A lysine on a surface loop of bacterial ketosteroid isomerase stands out at this site: the starting antibody Fv both pairs with its charge and rests against it through the first heavy-chain loop. The heavy variable domain (VH) covers this loop and nearby strands, while the light variable domain (VL) lies along a helix. Every structure and outcome here is a computer prediction, and none has been measured at the bench.

Target sequence: MSLARFAFTTALALASAAAGAAPSNAELKQQVADTERAFAATMQQRDLAAFSTFLSDETVFYSGPVPLRGKEQVTAFWKKFYEGREAPFSWEPDQVDVIDSGTLAHSSGPVYDPKGKLIARFNSVWRQEAPGKWRIVFDKGQDVCDCKK

Starting design: VH: EVQLQESGPSLVKPSQTLSLTCSVTGDSITNYEWSWIRKFPGNKLEYMGYIYSTGSTYYHPSLKSRISITRDTSKNQYYLQLNSVTTEDTATYYCASRMGVVWGAGTTVTVSS VL: DIVLTQSPATLSVTPGDSVSLSCRASQSIKVILHWYQQKSHESPRLLIKYAKVLLSGIPSRFSGSGSGTDFTLSINSVETEDFGMYFCQQRQGNPWTFGGGTKLEIK

Modelled complex:
Amino acid sequence: MSLARFAFTTALALASAAAGAAPSNAELKQQVADTERAFAATMQQRDLAAFSTFLSDETVFYSGPVPLRGKEQVTAFWKKFYEGREAPFSWEPDQVDVIDSGTLAHSSGPVYDPKGKLIARFNSVWRQEAPGKWRIVFDKGQDVCDCKK
Amino acid sequence: EVQLQESGPSLVKPSQTLSLTCSVTGDSITNYEWSWIRKFPGNKLEYMGYIYSTGSTYYHPSLKSRISITRDTSKNQYYLQLNSVTTEDTATYYCASRMGVVWGAGTTVTVSS
Amino acid sequence: DIVLTQSPATLSVTPGDSVSLSCRASQSIKVILHWYQQKSHESPRLLIKYAKVLLSGIPSRFSGSGSGTDFTLSINSVETEDFGMYFCQQRQGNPWTFGGGTKLEIK
Repeated sequence: MSLARFAFTTALALASAAAGAAPSNAELKQQVADTERAFAATMQQRDLAAFSTFLSDETVFYSGPVPLRGKEQVTAFWKKFYEGREAPFSWEPDQVDVIDSGTLAHSSGPVYDPKGKLIARFNSVWRQEAPGKWRIVFDKGQDVCDCKK
Repeated sequence: EVQLQESGPSLVKPSQTLSLTCSVTGDSITNYEWSWIRKFPGNKLEYMGYIYSTGSTYYHPSLKSRISITRDTSKNQYYLQLNSVTTEDTATYYCASRMGVVWGAGTTVTVSS
Repeated sequence: DIVLTQSPATLSVTPGDSVSLSCRASQSIKVILHWYQQKSHESPRLLIKYAKVLLSGIPSRFSGSGSGTDFTLSINSVETEDFGMYFCQQRQGNPWTFGGGTKLEIK
């Protein structure tokens, strides 16, 4: 009946002021790039606690001789990089791709030494755990290689 | 230490192409990412664009149709080309590392008939 | 584009004064805000990265603070070599943008 449609429309109008349209793939790419930049900023700010907030509970990092599993192992290992006044490296994303479902993303980009010299590339897989909330599920670096020796 | 030096014309006529060279010494240009920045009369700075270590580029949207940034790793140089200049392109042009740690001295380019 | 608004446009001070320069972003840039100094006839010099991190060789009288949209550069006891232009820059989003600058001049 038209009255039910009217009542639903009124309630939806109030909810829609808060809901908005679902993000496009391009908007999701921007979210992940911004999240990666915020993640990298924790290293420059010497903020280990903030670093750990970007990790999934089930994250896997290939930082050591064996994979680090879970937020606790990763944070404990990475603590040494956050000690001291000078960050040992910096990074930023130059590639981001989000799968069509919007649930996973891959980011990669250069890693620099403190003087801005390129030393490696990072690769991260992010999972969207709530709208606009991305957490790292995989992280792996790749050294700059002279593979055509 | 890494050093940068701009070279090119100081005067360009309207509708011509502005071409600038940045010569890099002290390290290989492949070890860094590079940018062009300009400062207008009145002290406004504009990040014109940059070239990534992969050779890919990013350009300011307002310049996208007429700007080109390229590099020559064998000469350890990178370049700015700005087509169809107008008097509004009169500025001091800087080359710099993308992260802004190392800058050239700047070169003033006047666009005038 | 993310717009950065710097204030004041000009700040006239006597050496020894302490000053604060403001940079406000049109949207949150978190902490991804950098400060440059440019003296007359010189290239810009990066002073502070990520809102508060002093680069090596920058005097400790310079400091930075802020997050989100509001940022401050402070100079404790201005010295004669500090006069010149100061610019903020954001790198949160492309295109990277600069503020309009604050001129620090001798009174």

Numbering runs sequentially along each chain, without an antibody scheme. Binder residues are marked VH or VL, and all others belong to the target. Each variant is built on, and compared with, the best design so far, called the incumbent.

## VH 52 and 98

What does VH Tyr52→Phe + VH Arg98→Met do, given that the tyrosine rests on Asp94 and the arginine forms a salt bridge with Glu92?

Predicted affinity falls, and the starting design remains the incumbent. The phenylalanine still meets Asp94, but the methionine only grazes Tyr112. Losing the charge pair with Glu92 is the likeliest cause, though the edits are not tested separately.

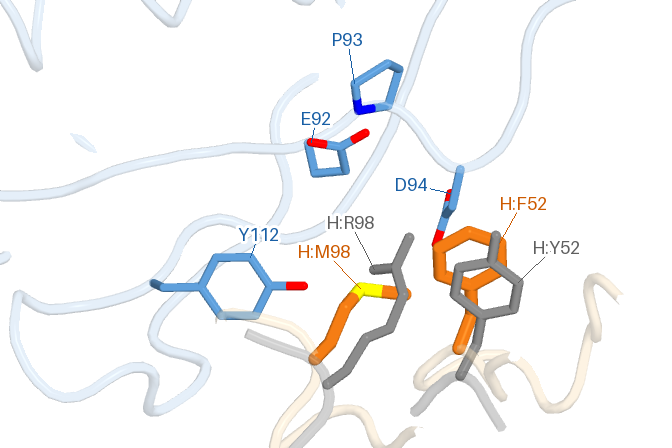
VH Tyr52→Phe + VH Arg98→Met, with old side chains in gray, new ones in orange, and target Glu92, Pro93, Asp94 and Tyr112 in blue. The close-ups each come from a single predicted structure, whose polar contacts are dashed; the text counts only contacts that most of the models share.

## Serine at VL 50

VL Tyr50 lies against Ala41 and Gln44 on the helix and has a backbone hydrogen bond to Gln45. What follows from VL Tyr50→Ser?

The edit is predicted to be harmless, but offers no gain and is not kept. Serine retains the Gln44 contact and the hydrogen bond while giving up Ala41, and elsewhere VH Val101 meets Lys115. The aromatic ring appears dispensable.

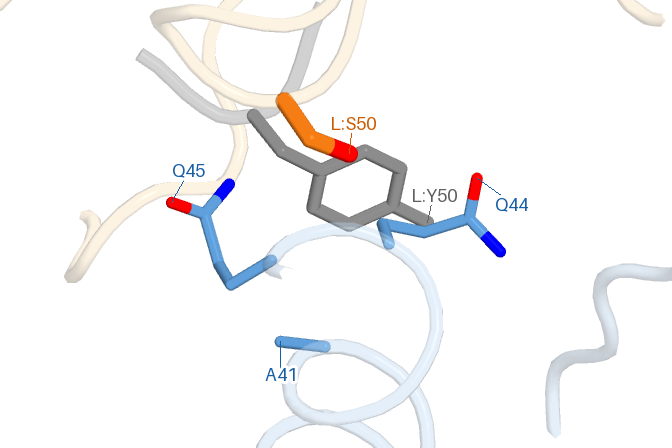
VL Tyr50→Ser beside target Ala41, Gln44 and Gln45.

## VL 50 and 53

How does VL Tyr50→Lys + VL Val53→Ile fare, replacing that same tyrosine and a valine that just brushes Gln44 and Gln45?

It comes out far behind in the prediction and is dropped. The variant cannot be placed reliably on the target, so there are no contacts to explain the loss. A positive charge may be unwelcome near Arg37 and Arg46, but the isoleucine could share the blame.

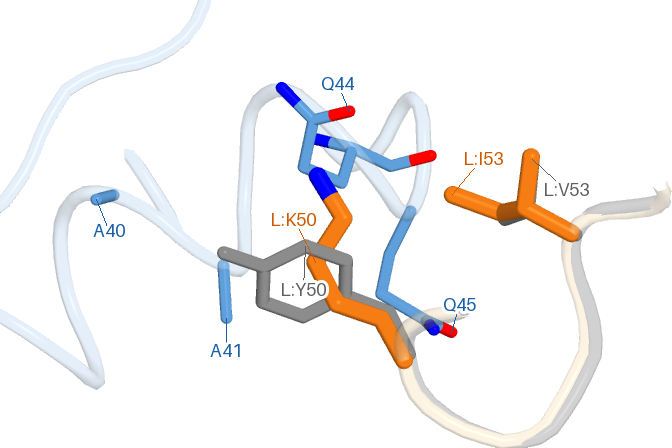
VL Tyr50→Lys + VL Val53→Ile, laid onto the incumbent's pose, with target Ala40, Ala41, Gln44 and Gln45.

## Leucine at VH 32

VH Tyr32 sits against Gly116 and Lys117 in the target loop. What is the effect of VH Tyr32→Leu?

The variant is predicted to bind worse, so the incumbent stands. Its position on the target is uncertain. One possibility is that a flat ring fits over the exposed backbone of a glycine better than a branched side chain does.

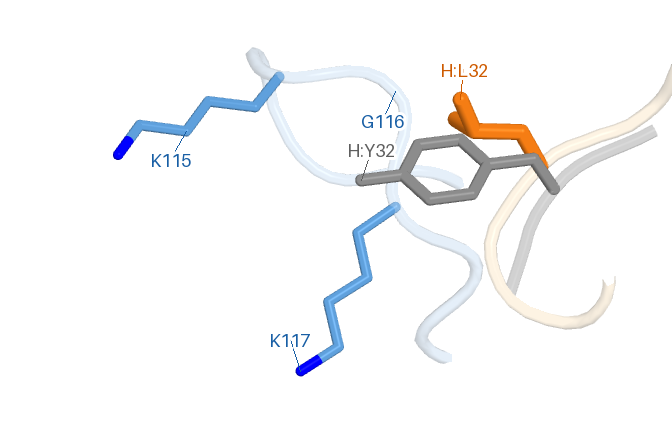
VH Tyr32→Leu with target Lys115, Gly116 and Lys117.

## Leucine at VH 53

What happens with VH Ser53→Leu, where the serine scarcely reaches Leu118?

Predicted affinity holds about level, and the edit is left behind. The leucine does settle against Leu118, while VH Glu33 moves away from the like charge of Asp94 and VL Lys30 loses touch with Ala38. These shifts may cancel, or each may matter little.

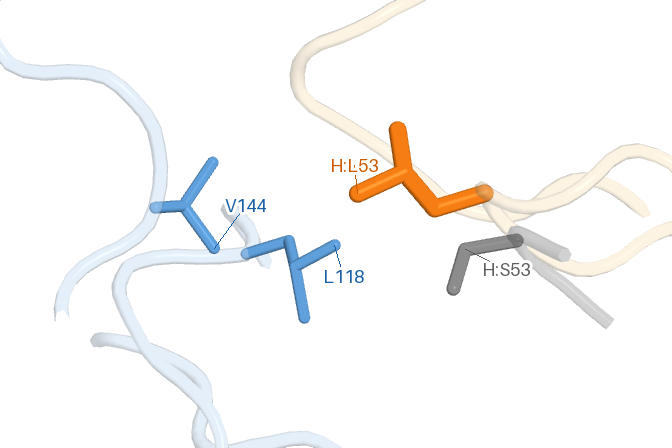
VH Ser53→Leu near target Leu118 and Val144.

## Methionine at VL 50

And VL Tyr50→Met, which puts a flexible chain where the ring meets Ala41 and Gln44?

The predicted effect is neutral, so tyrosine stays. Methionine preserves those contacts and the backbone hydrogen bond to Gln45, although VL Lys30 leaves Ala38. As with serine, an uncharged replacement seems adequate here.

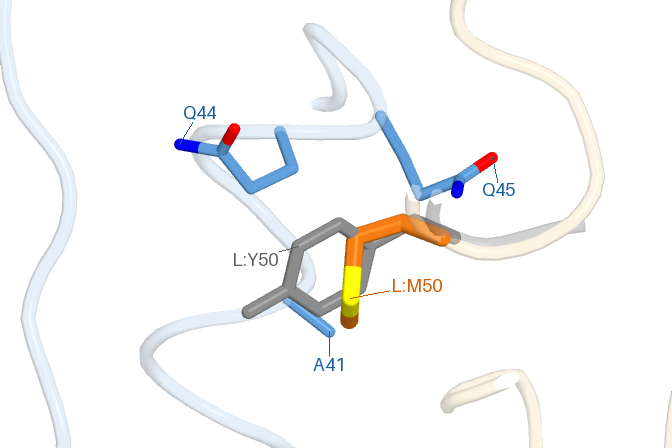
VL Tyr50→Met alongside target Ala41, Gln44 and Gln45.

## Glycine at VH 52

What comes of VH Tyr52→Gly, which removes the side chain lying against Asp94?

This variant comes out ahead in the prediction and becomes the incumbent. Glycine makes no lasting contact with the target, so no new interaction accounts for the gain. Perhaps a ring pressed against Asp94 shields its charge from water, or perhaps glycine lets the binder loop relax.

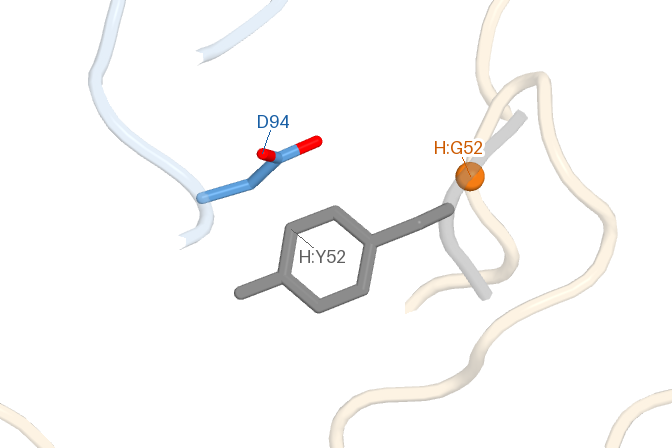
VH Tyr52→Gly with target Asp94.

## VL 32 and 53

VL Ile32 leans on Arg37, and VL Val53 only skims Gln44 and Gln45. Where does VL Ile32→Phe + VL Val53→Leu lead?

Predicted affinity rises, and both edits are carried forward. The phenylalanine spans Arg37 and Ala41, and the leucine rests on Gln44. Meanwhile VH Glu33 leaves Pro110, and hydrogen bonds from VL Lys52 to Gln45 and from VL Gln92 to Asp34 disappear. Fuller coverage of the helix plausibly outweighs those losses, though neither edit can be credited alone.

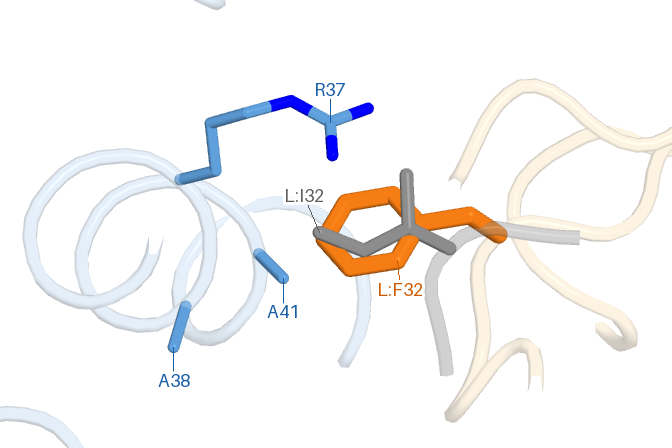
VL Ile32→Phe with target Arg37, Ala38 and Ala41.

## VH 33, 52 and 53

In the incumbent, VH Glu33 hydrogen-bonds to Tyr112 and lies against it and Leu118, VH Gly52 has no stable partner, and VH Ser53 now touches Leu118. What about VH Glu33→Asp + VH Gly52→Tyr + VH Ser53→Ala?

The combination is predicted to bind better and takes over as the incumbent. Aspartate keeps the hydrogen bond and packing with Tyr112 but leaves Leu118, which the alanine hardly reaches. VH Val101 gains Lys115, and VH Met99 loses Gly116.

The restored tyrosine has no steady contact with the target, which suggests that any earlier cost came from how it sat against Asp94. The shorter acid may also hold Tyr112 with less crowding, but the individual contributions cannot be separated.

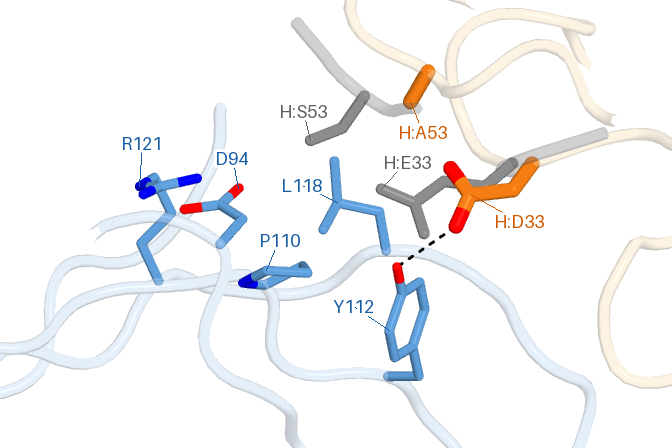
VH Glu33→Asp + VH Ser53→Ala among target Asp94, Pro110, Tyr112, Leu118 and Arg121.

## VH 31 and VL 54

VH Asn31 touches Lys117 and bonds backbone to backbone with Leu118, while VL Leu54 rests on Arg85. How does VH Asn31→Asp + VL Leu54→Asn compare?

It draws level in the prediction, and neither edit is adopted. Aspartate keeps the old contacts and adds a salt bridge to Lys117, whereas the new VL asparagine nearly loses Arg85. A gain may offset a loss, or Lys117, already paired with VH Asp27, may benefit little from another acid.

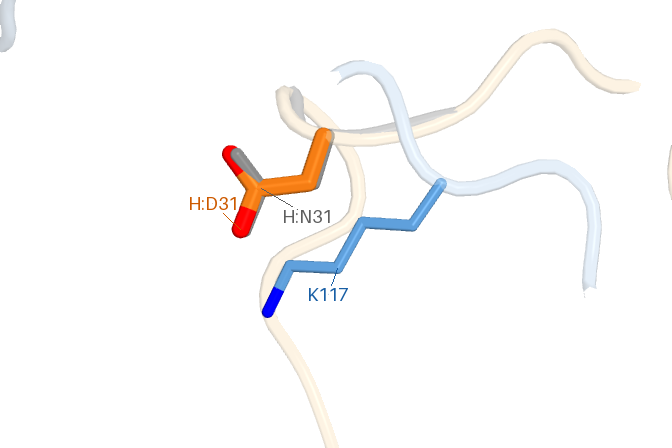
VH Asn31→Asp next to target Lys117.

## VL 30 and 31

What does VL Lys30→Arg + VL Val31→Lys bring, where the original lysine grazes Asp34 and the valine lies against Gln45?

The predicted effect is negative, and the incumbent is unchanged. The arginine settles against Asp34, forming a salt bridge and a hydrogen bond to its backbone, but also approaches the positive Arg37. The new lysine still touches Gln45. Repulsion may outweigh the added bonds, although replacing the compact valine with a charged chain could also be costly.

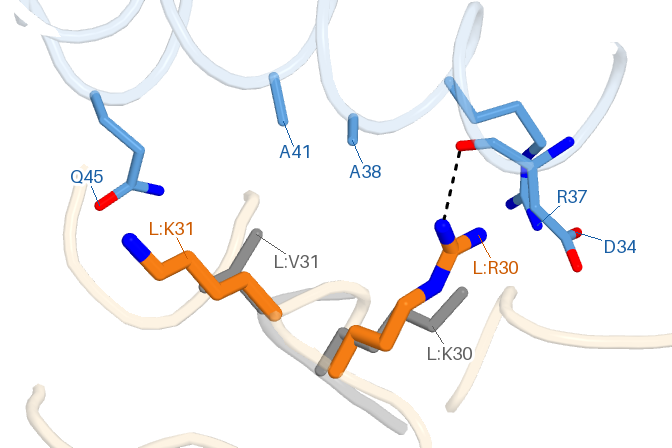
VL Lys30→Arg + VL Val31→Lys with target Asp34, Arg37, Ala38, Ala41 and Gln45.

## VH 32 and VL 55

With VH Tyr32 over Gly116 and Lys117, and VL Leu55 at the fringe of Arg85, what results from VH Tyr32→His + VL Leu55→Val?

The variant is predicted to bind about as well and is not retained. Histidine holds on to Lys117 but not Gly116, and the valine has no regular contact. Set beside the leucine result at VH 32, this fits a preference for a flat ring.

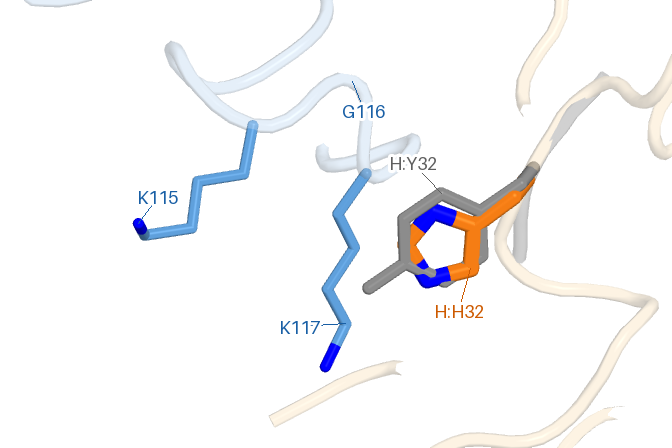
VH Tyr32→His beside target Lys115, Gly116 and Lys117.

## Arginine at VL 52

VL Lys52 now rests on Gln45 without a hydrogen bond. Does VL Lys52→Arg make a difference?

Predicted affinity hardly moves, so lysine stays. Arginine keeps the contact and hydrogen-bonds to both the side chain and the backbone of Gln45. Such bonds may do little more than replace those made with water.

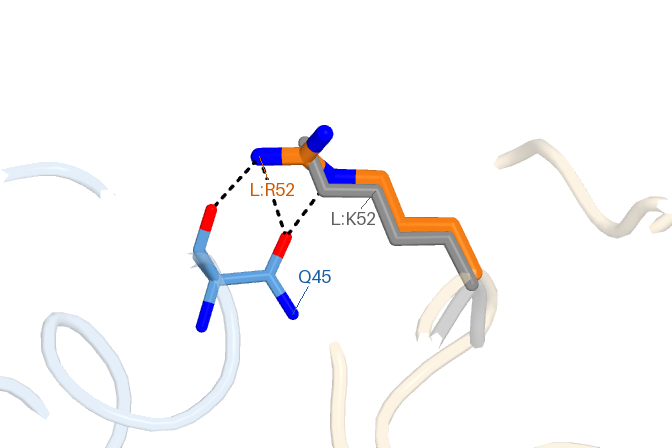
VL Lys52→Arg with target Gln45.

## Glutamate at VH 32

What if VH Tyr32→Glu puts an acid in place of the ring that meets Gly116 and Lys117?

The edit is predicted to be very harmful and is discarded. No dependable pose emerges, leaving the cause uncertain. Like leucine, glutamate lacks the ring shared by tyrosine and histidine, and burying its charge against the loop may cost more than attraction to Lys117 repays.

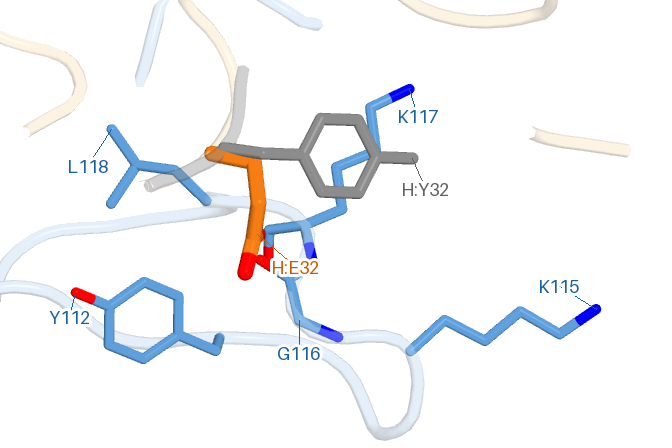
VH Tyr32→Glu, laid onto the incumbent's pose, with target Tyr112, Lys115, Gly116, Lys117 and Leu118.

## The resulting design

The best design overall carries VH Glu33→Asp + VH Ser53→Ala + VL Ile32→Phe + VL Val53→Leu, with VH 52 back at its original tyrosine. It is predicted to bind far better than the start, and its interface is modelled with confidence.

Final design: VH: EVQLQESGPSLVKPSQTLSLTCSVTGDSITNYDWSWIRKFPGNKLEYMGYIYATGSTYYHPSLKSRISITRDTSKNQYYLQLNSVTTEDTATYYCASRMGVVWGAGTTVTVSS VL: DIVLTQSPATLSVTPGDSVSLSCRASQSIKVFLHWYQQKSHESPRLLIKYAKLLLSGIPSRFSGSGSGTDFTLSINSVETEDFGMYFCQQRQGNPWTFGGGTKLEIK

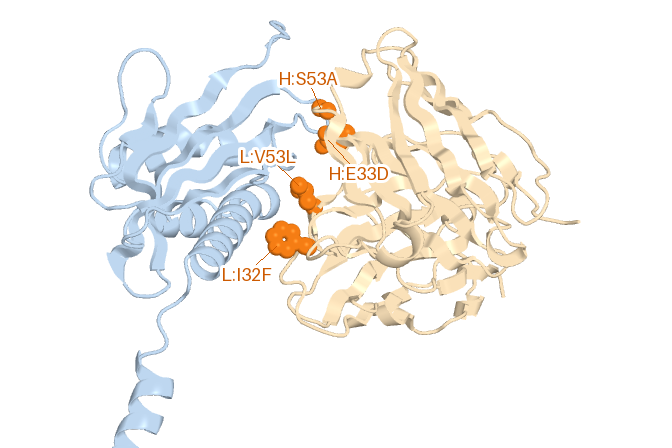
The whole final complex, with the target in pale blue, the binder in pale orange, and side chains that differ from the start as orange spheres.

At the target's loop and strands, the predictions favor a flat ring at VH 32 against Lys117 and, probably, an arginine at VH 98 to pair with Glu92. Around them, VH Asp27 pairs with Lys117, VH Asn31 bonds to the Leu118 backbone, and a short acid at VH 33 joins VH Met99 on Tyr112. VH 52 needs no target contact, and VH 53 can stay small.

Along the helix, they favor an aromatic side chain at VL 32 over Arg37 and Ala41, together with leucine at VL 53 against Gln44 and the adjoining Arg46. VL 50 accepts uncharged side chains of quite different sizes while keeping its backbone bond to Gln45.

The predictions argue against leucine or glutamate at VH 32 and, less certainly because the edits come in pairs, against arginine at VL 30 or lysine at VL 31 or VL 50. Extra hydrogen bonds and salt bridges are no guarantee of higher predicted affinity on this target.